# Mutating a minibinder against a MarR family regulator

Our target was a MarR family winged helix-turn-helix transcriptional regulator from Sphingorhabdus sp., or possibly one domain of it.

Target sequence: MSNRFQITALTKRLTPSVGRDLAPKCDAAPTGTELQSFIKMLLKFQHDKFKFFDPAVLSGPSWEILLDTTEASLRGEAIPASAASATTLVPLSTALRHVNNLVDAGLVRRWIDPTDKRRTSLELEPHALVAMQRYLESAWKLQRQVG

Starting binder: SEARRRLYERFAAAGRDSPSAARGFISYLRGSARRGLPPPSEERVRENRELIRNLFPEFAPELLRVLDEAERRAQ

Here is the predicted structure of the unmutated complex.
């Protein structure tokens, strides 16, 4: 598990794929003012999640797992718990500890896949999905204003 | 449970849902019902209906119809 994979995944998360479809195609580097505005947006994204979620729950890998589970839930899907390692770029045992924290906080539920009893799946609790949707709508509006 | 109740109260105070939020929640409800595990209990059915009415008031009739259909298929 290399730092290069963590940097690449983090870069993809900070430069969202939605931006590819919605942001103008800019070949020029941002101005200093544009970069300052972008940094303020990123900081506000981090701070705004605490309007809905306990900061003690959402450190680092837990937030990334919650985002990944939310994306699947919006498609009507669950994710395998083992996918948390790939998403967070930490060892599987570490990722599963963060999954446990999310389950204990009542944000995620976990069950054994009936078609493969060695496989555990994750799904958001309903109230957690609604909280994520409120946060994502707020972040979406903010992203458009900075543009 | 107390933490969850405070979260619901913040949710209700934070404002109104949107059509896209309601559609995302419908997709979630249908996916959850399709997996069918664990089977919904009467308590879970009541909790889901309370959630819908409190957090998606403009879309509650449509969401409740979707939930009713999904729960029947899961039974």
């Amino acid at each position: 598990m290399s730092n290069r994979f963590q940097i690449t995944a983090l870069t993809k998360r900070l430069t969202p794929s939605v931006g590819r479809d919605l942001a103008p195609k800019c070949d020029a580097a941002p101005t200093g003012t544009e970069l300052q505005s972008f940094i303020k947006m990123l900081l506000k994204f981090q701070h705004d999640k605490f309007k809905f979620f306990d900061p003690a729950v959402l450190s680092g890998p837990s937030w990334e797992i919650l985002l990944d589970t939310t994306e699947a839930s919006l498609r009507g899907e669950a994710i395998p718990a083992s996918a948390a390692s790939a998403t967070t770029l930490v060892p599987l045992s570490t990722a599963l500890r963060h999954v446990n924290n999310l389950v204990d906080a009542g944000l995620v539920r976990r069950w054994i896949d009936p078609t493969d009893k060695r496989r555990t799946s994750l799904e958001l609790e309903p109230h957690a999905l609604v909280a994520m949707q409120r946060y994502l709508e707020s972040a979406w509006k903010l992203q458009r204003q900075v543009g | 449970s107390e933490a969850r109740r405070r979260l619901y109260e913040r949710f209700a105070a934070a404002g109104r849902d949107s059509p896209s939020a309601a559609r995302g929640f419908i997709s979630y409800l249908r996916g959850s019902a399709r997996r069918g595990l664990p089977p919904p209990s009467e308590e879970r059915v009541r909790e889901n209906r309370e959630l819908i009415r409190n957090l998606f008031p403009e879309f509650a009739p449509e969401l409740l119809r979707v939930l009713d259909e999904a729960e029947r298929r899961a039974q």

Every structure and outcome here came from computation, so take them as plausible predictions that no experiment has checked.

## Step 1: R4S

We began with R4S, which likely made the binder neither tighter nor looser. Arg4, in the binder's first helix, had only grazed the target's His127. Serine settled against that histidine and formed a hydrogen bond, while the binder's Arg10 and Asn48 picked up the target's Lys51 and Pro126, respectively. These added contacts brought no clear benefit, and the starting design remained the incumbent, our best so far.

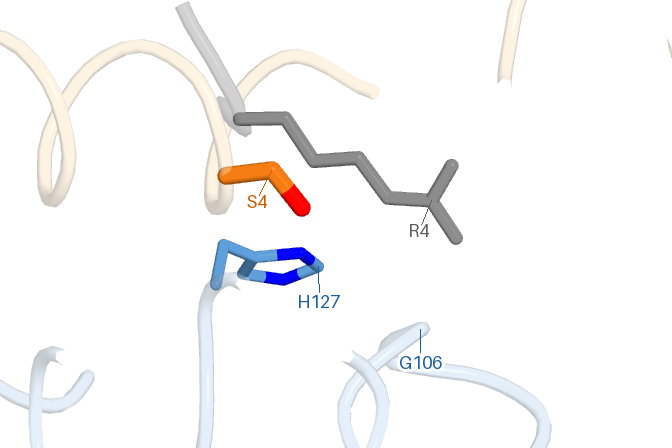
R4S near the target's Gly106 and His127, with the old side chain in gray, the new one in orange and target residues in blue. The close-ups each come from a single predicted structure, whose polar contacts are dashed; only those that persist from model to model count as bonds in the text.

## Step 2: L55Q

Against the target, the L55Q variant was predicted to perform far better than the incumbent, and it took over. Leu55, in the binder's third helix, lay against the target's Val130 and made a backbone hydrogen bond to Arg134. Glutamine kept both. Elsewhere, the binder's Leu51 reached Val130, and its Gly15 lost a backbone hydrogen bond to Arg134.

Why such a large gain? The contacts hardly explained it. Perhaps a polar tip suited the border between a greasy valine and a charged arginine.

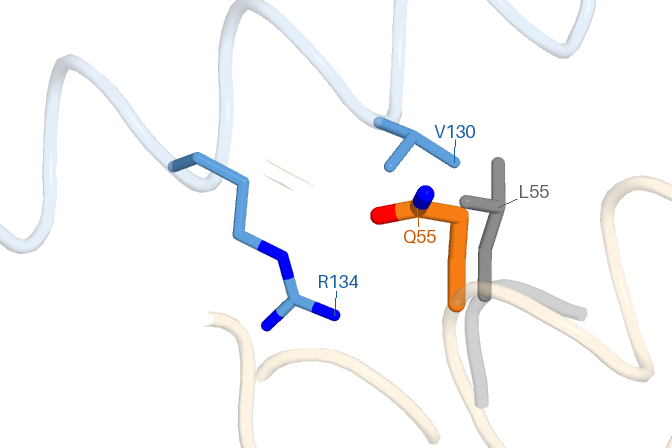
L55Q with the target's Val130 and Arg134.

## Step 3: S27M

The S27M variant showed far poorer predicted binding, and we kept the incumbent. Ser27, in the binder's second helix, had brushed the target's Ser73, Leu74 and Gly76. With methionine, the binder could not be placed reliably, so we had no new contacts to read. Possibly the long side chain needed more room than this spot offered.

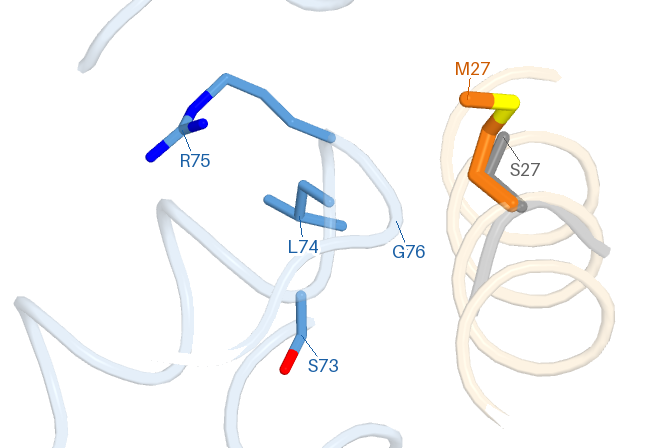
S27M beside the target's Ser73, Leu74, Arg75 and Gly76.

## Step 4: F56V

With F56V, recognition of the target was expected to deteriorate sharply, so the mutation was dropped. Phe56, in the loop after the binder's third helix, had rested on the target's Val130, and the variant yielded no dependable complex. Valine is hydrophobic too, but it is short and branched, and it probably could not fill the space the ring left.

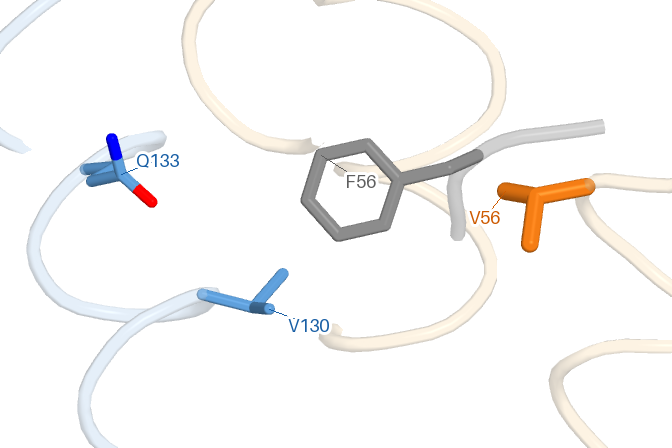
F56V with the target's Val130 and Gln133.

## Step 5: F25R

F25R likely made for a much looser binder, and the incumbent stayed. Phe25 reached from the binder's second helix onto the target's Pro126, Leu129 and Val130, a continuous nonpolar patch. With arginine, the binding arrangement became uncertain. We had presumably given up hydrophobic contact and put a charge on a surface with nothing to balance it.

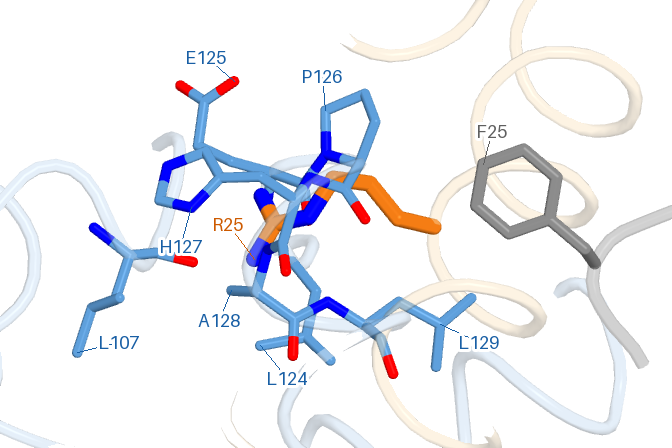
F25R laid onto the earlier design's pose, with the target's Leu107 and Leu124 through Leu129.

## Step 6: G24F

The G24F variant performed far worse than the incumbent in the predictions and was set aside. Gly24, also in the binder's second helix, had made only glancing contact with the target's Ser73, Leu74 and Gln133. Phenylalanine left us without a credible placement. A glycine facing the target can let a helix approach closely, and a ring there may have forced the surfaces apart.

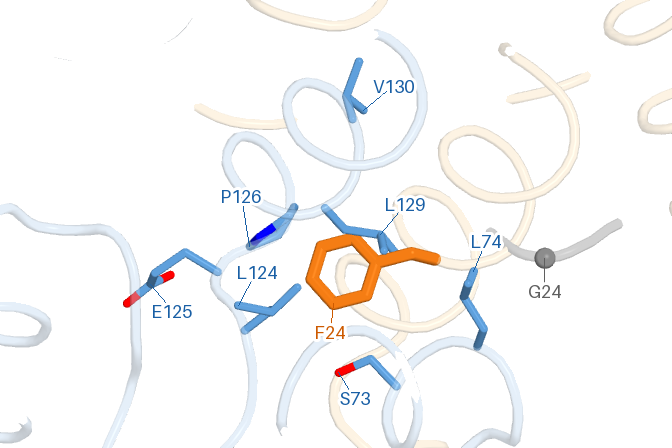
G24F laid onto the earlier design's pose, with target residues including Ser73, Leu74, Pro126 and Leu129.

## Step 7: Y28W

The Y28W variant showed poorer predicted binding and was not kept. From the binder's second helix, Tyr28 had nestled among the target's Ser73, Glu123, Leu124, Pro126 and Leu129, with a hydrogen bond to the Leu124 backbone. Tryptophan preserved that bond but lost its close fit against Glu123 and Leu124. So the larger ring touched less, which suggested that shape mattered more than size here.

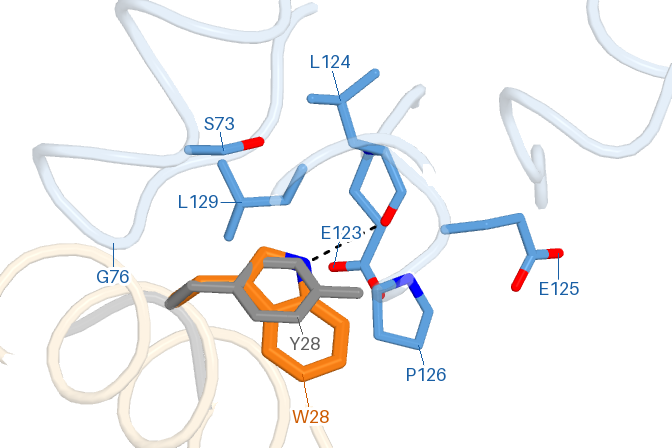
Y28W with target residues including Ser73, Glu123, Leu124, Pro126 and Leu129.

## Step 8: A21R

With A21R, recognition of the target was expected to improve, and this variant became the incumbent. Ala21, in the binder's second helix, had offered just a backbone hydrogen bond to the target's Gln133. Arginine kept it, stretched along Gln133, Arg134 and Glu137, and formed a salt bridge with Glu137. Meanwhile, the binder's Gln55 exchanged its backbone hydrogen bond to Arg134 for one through its side chain.

Arginine's length and charge seemed well suited to this polar stretch of target helix, where an acidic partner lay within reach.

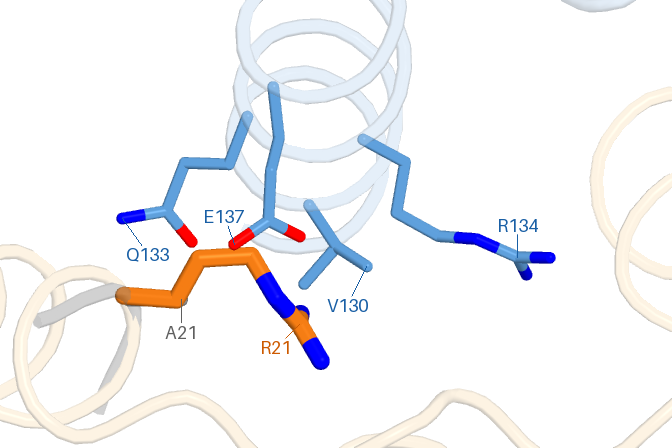
A21R with the target's Val130, Gln133, Arg134 and Glu137.

## Step 9: N48D

N48D was predicted to make the binder much looser than the incumbent, and we left it behind. Asn48, in the binder's third helix, had leaned on the target's Pro126, and the aspartate variant gave no trustworthy complex. The two side chains are nearly the same shape, so the new charge was a possible cause, but that contact alone could not explain the result.

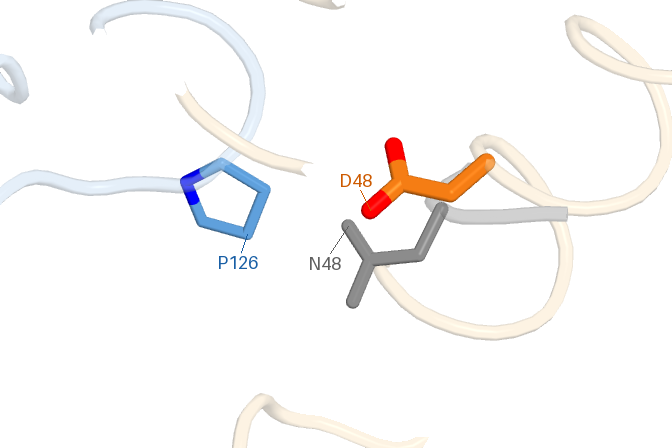
N48D laid onto the earlier design's pose, beside the target's Pro126.

## Step 10: F11M

Against the target, the F11M variant was computed to perform far worse, leaving the incumbent in place. Phe11, in the binder's first helix, touched the target's Ala131, and in the starting design it had also met Phe52, Val130 and Arg134. With methionine, no convincing arrangement emerged. A flexible chain may have been a poor substitute for a rigid ring, either against the target or within the binder's own fold.

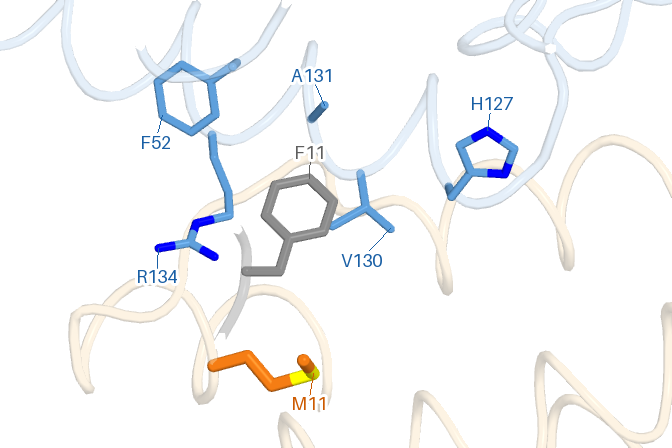
F11M laid onto the earlier design's pose, with the target's Phe52, His127, Val130, Ala131 and Arg134.

## Step 11: L37R

The L37R variant showed better predicted binding and became the incumbent. Leu37, in the loop after the binder's second helix, had lain against Arg109 and Trp111 on a target strand. Arginine held those contacts and added a salt bridge to Glu123. The binder's Arg35 also closed in on Glu123, and its Pro38 on Trp111.

Notice that Arg37 sat near the target's positive Arg109, and the binder's Arg21 now came near the target's Arg134. The salt bridge and closer fit apparently outweighed any repulsion.

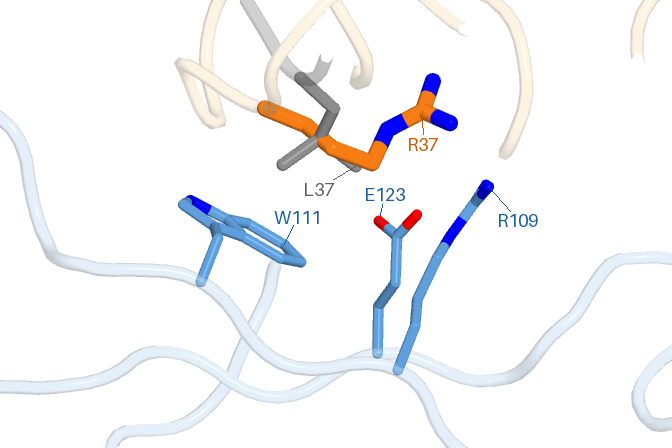
L37R with the target's Arg109, Trp111 and Glu123.

## Step 12: P40S

With P40S, recognition was expected to deteriorate severely, and we did not carry it forward. The binder's Pro40 had no lasting contact with the target, yet serine left the complex poorly defined. Contacts therefore gave us no explanation. Proline restricts the backbone, so it may have held the loop in a shape that presented Arg37 and Pro38 to the target.

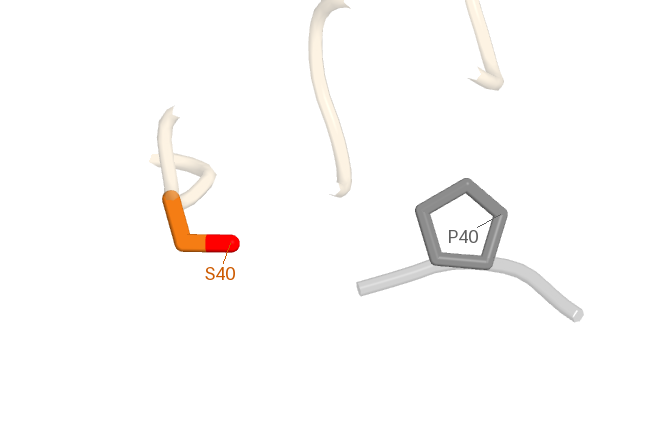
P40S laid onto the earlier design's pose, with no target residue close enough to be drawn.

## Step 13: A14L

A14L likely loosened binding a great deal, so the incumbent stood. Ala14, in the binder's first helix, had only skimmed the target's Arg134, and the leucine variant could not be positioned with any certainty. The extra bulk may have crowded that arginine, which was also in contact with the binder's Arg21 and Gln55.

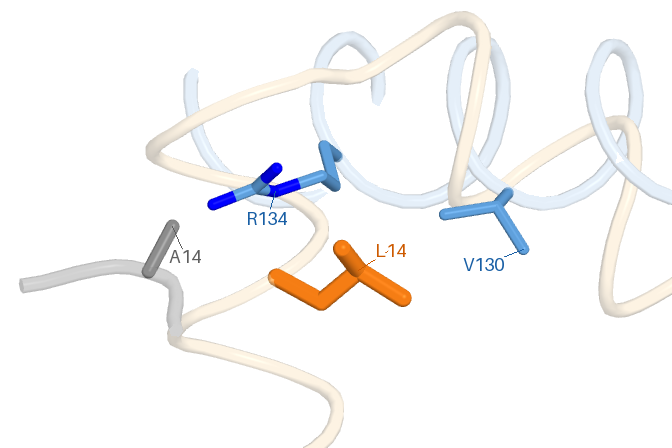
A14L laid onto the earlier design's pose, with the target's Val130 and Arg134.

## Step 14: N48D

N48D came up again, now in a binder carrying Arg37, and was predicted to perform on par with the incumbent, which we kept. Asp48 rested against the target's Pro126 just as Asn48 had. So aspartate was not inherently incompatible with this position. Arg37 may have steadied the complex enough to tolerate it, or the earlier result may have reflected uncertainty in the prediction.

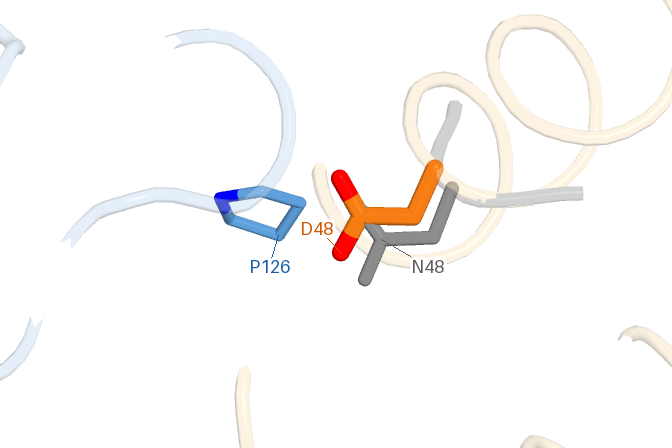
N48D beside the target's Pro126.

## Step 15: S27G

The S27G variant showed poorer predicted binding and was discarded. Where the binder's Ser27 had lightly touched the target's Ser73, Leu74 and Gly76, glycine grazed only Gly76, and the binder's Arg35 lost its snug fit against Glu123. Glycine also tends to destabilize helices. Taken with the methionine result, this suggested that the position suited a small side chain better than a long one or none.

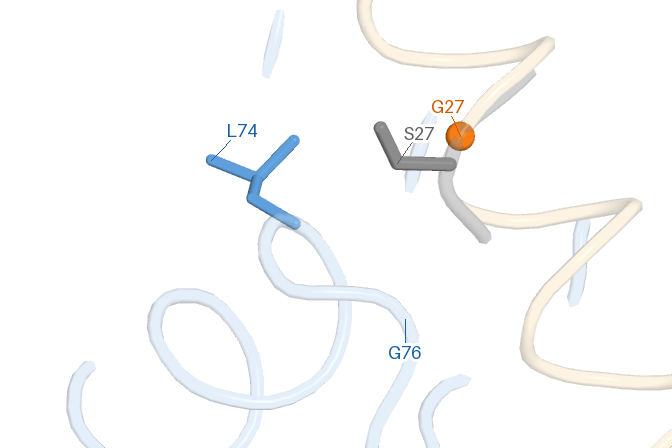
S27G with the target's Leu74 and Gly76.

## Step 16: R37P

With R37P, recognition was expected to deteriorate sharply, and the incumbent remained. Proline still met the target's Arg109 and Trp111, and it removed the like-charge pairing, but the salt bridge to Glu123 was gone. The binder's Arg35 also eased away from Glu123, and its Tyr28 from Ser73. Leucine had lacked that bridge too, which supported its value, although proline may additionally have distorted the loop.

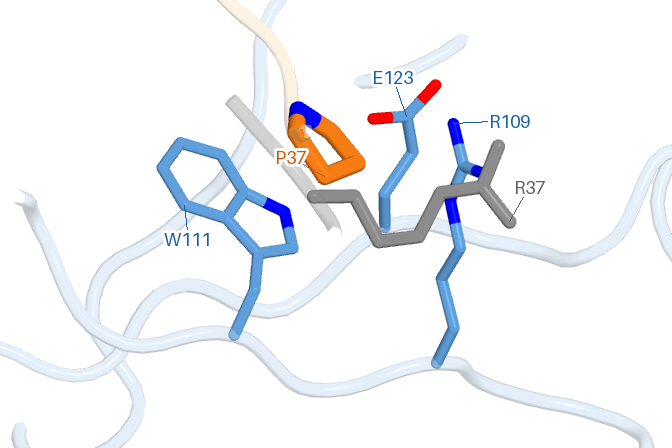
R37P with the target's Arg109, Trp111 and Glu123.

## The resulting design

The best design overall carried L55Q, A21R and L37R. It was predicted to bind far better than the starting binder, with a confidently modelled interface.

Final binder: SEARRRLYERFAAAGRDSPSRARGFISYLRGSARRGRPPPSEERVRENRELIRNQFPEFAPELLRVLDEAERRAQ

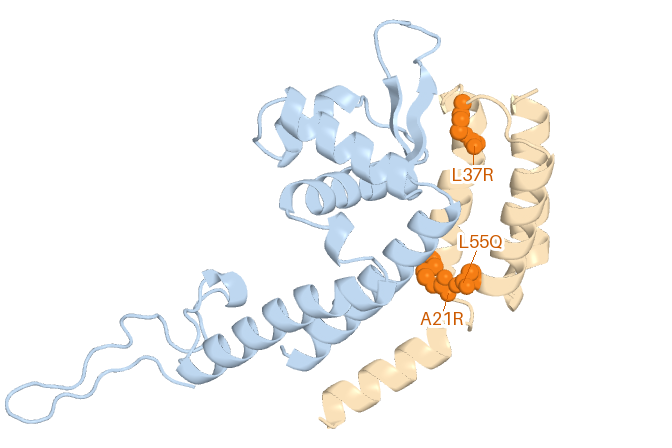
The whole final complex, with the target in pale blue, the binder in pale orange and the side chains that differ from the start as orange spheres.

## What this target wanted from a binder

The predictions favored a hydrophobic center over the target's Pro126, Leu129 and Val130, covered by the binder's Phe25, Tyr28, Leu51 and Phe56, with Phe11 alongside at the target's Phe52. The particular rings mattered, since every aromatic replacement tried fared worse. Tyr28 offered both a close fit and a hydrogen bond to the target's Leu124 backbone.

Around that center, they favored long polar side chains. The binder's Arg21 paired with the target's Glu137, and its Gln55 touched Val130 while hydrogen bonding to Arg134. On the other flank, the binder's Arg35 and Arg37 both lay against the target's Trp111 and paired with Glu123. Its Arg34 and Arg44 also met the target's Glu77 and Glu125, though neither was tested by mutation.

And what should we avoid? The predictions argued against bulk at binder positions 14, 24 and 27, glycine at 27, a positive charge at 25, proline at 37 and serine in place of Pro40. Serine at 4 and aspartate at 48 offered no advantage. Overall, they favored keeping the aromatic center and its small neighbors intact, and extending arginines toward the acidic residues at the rim.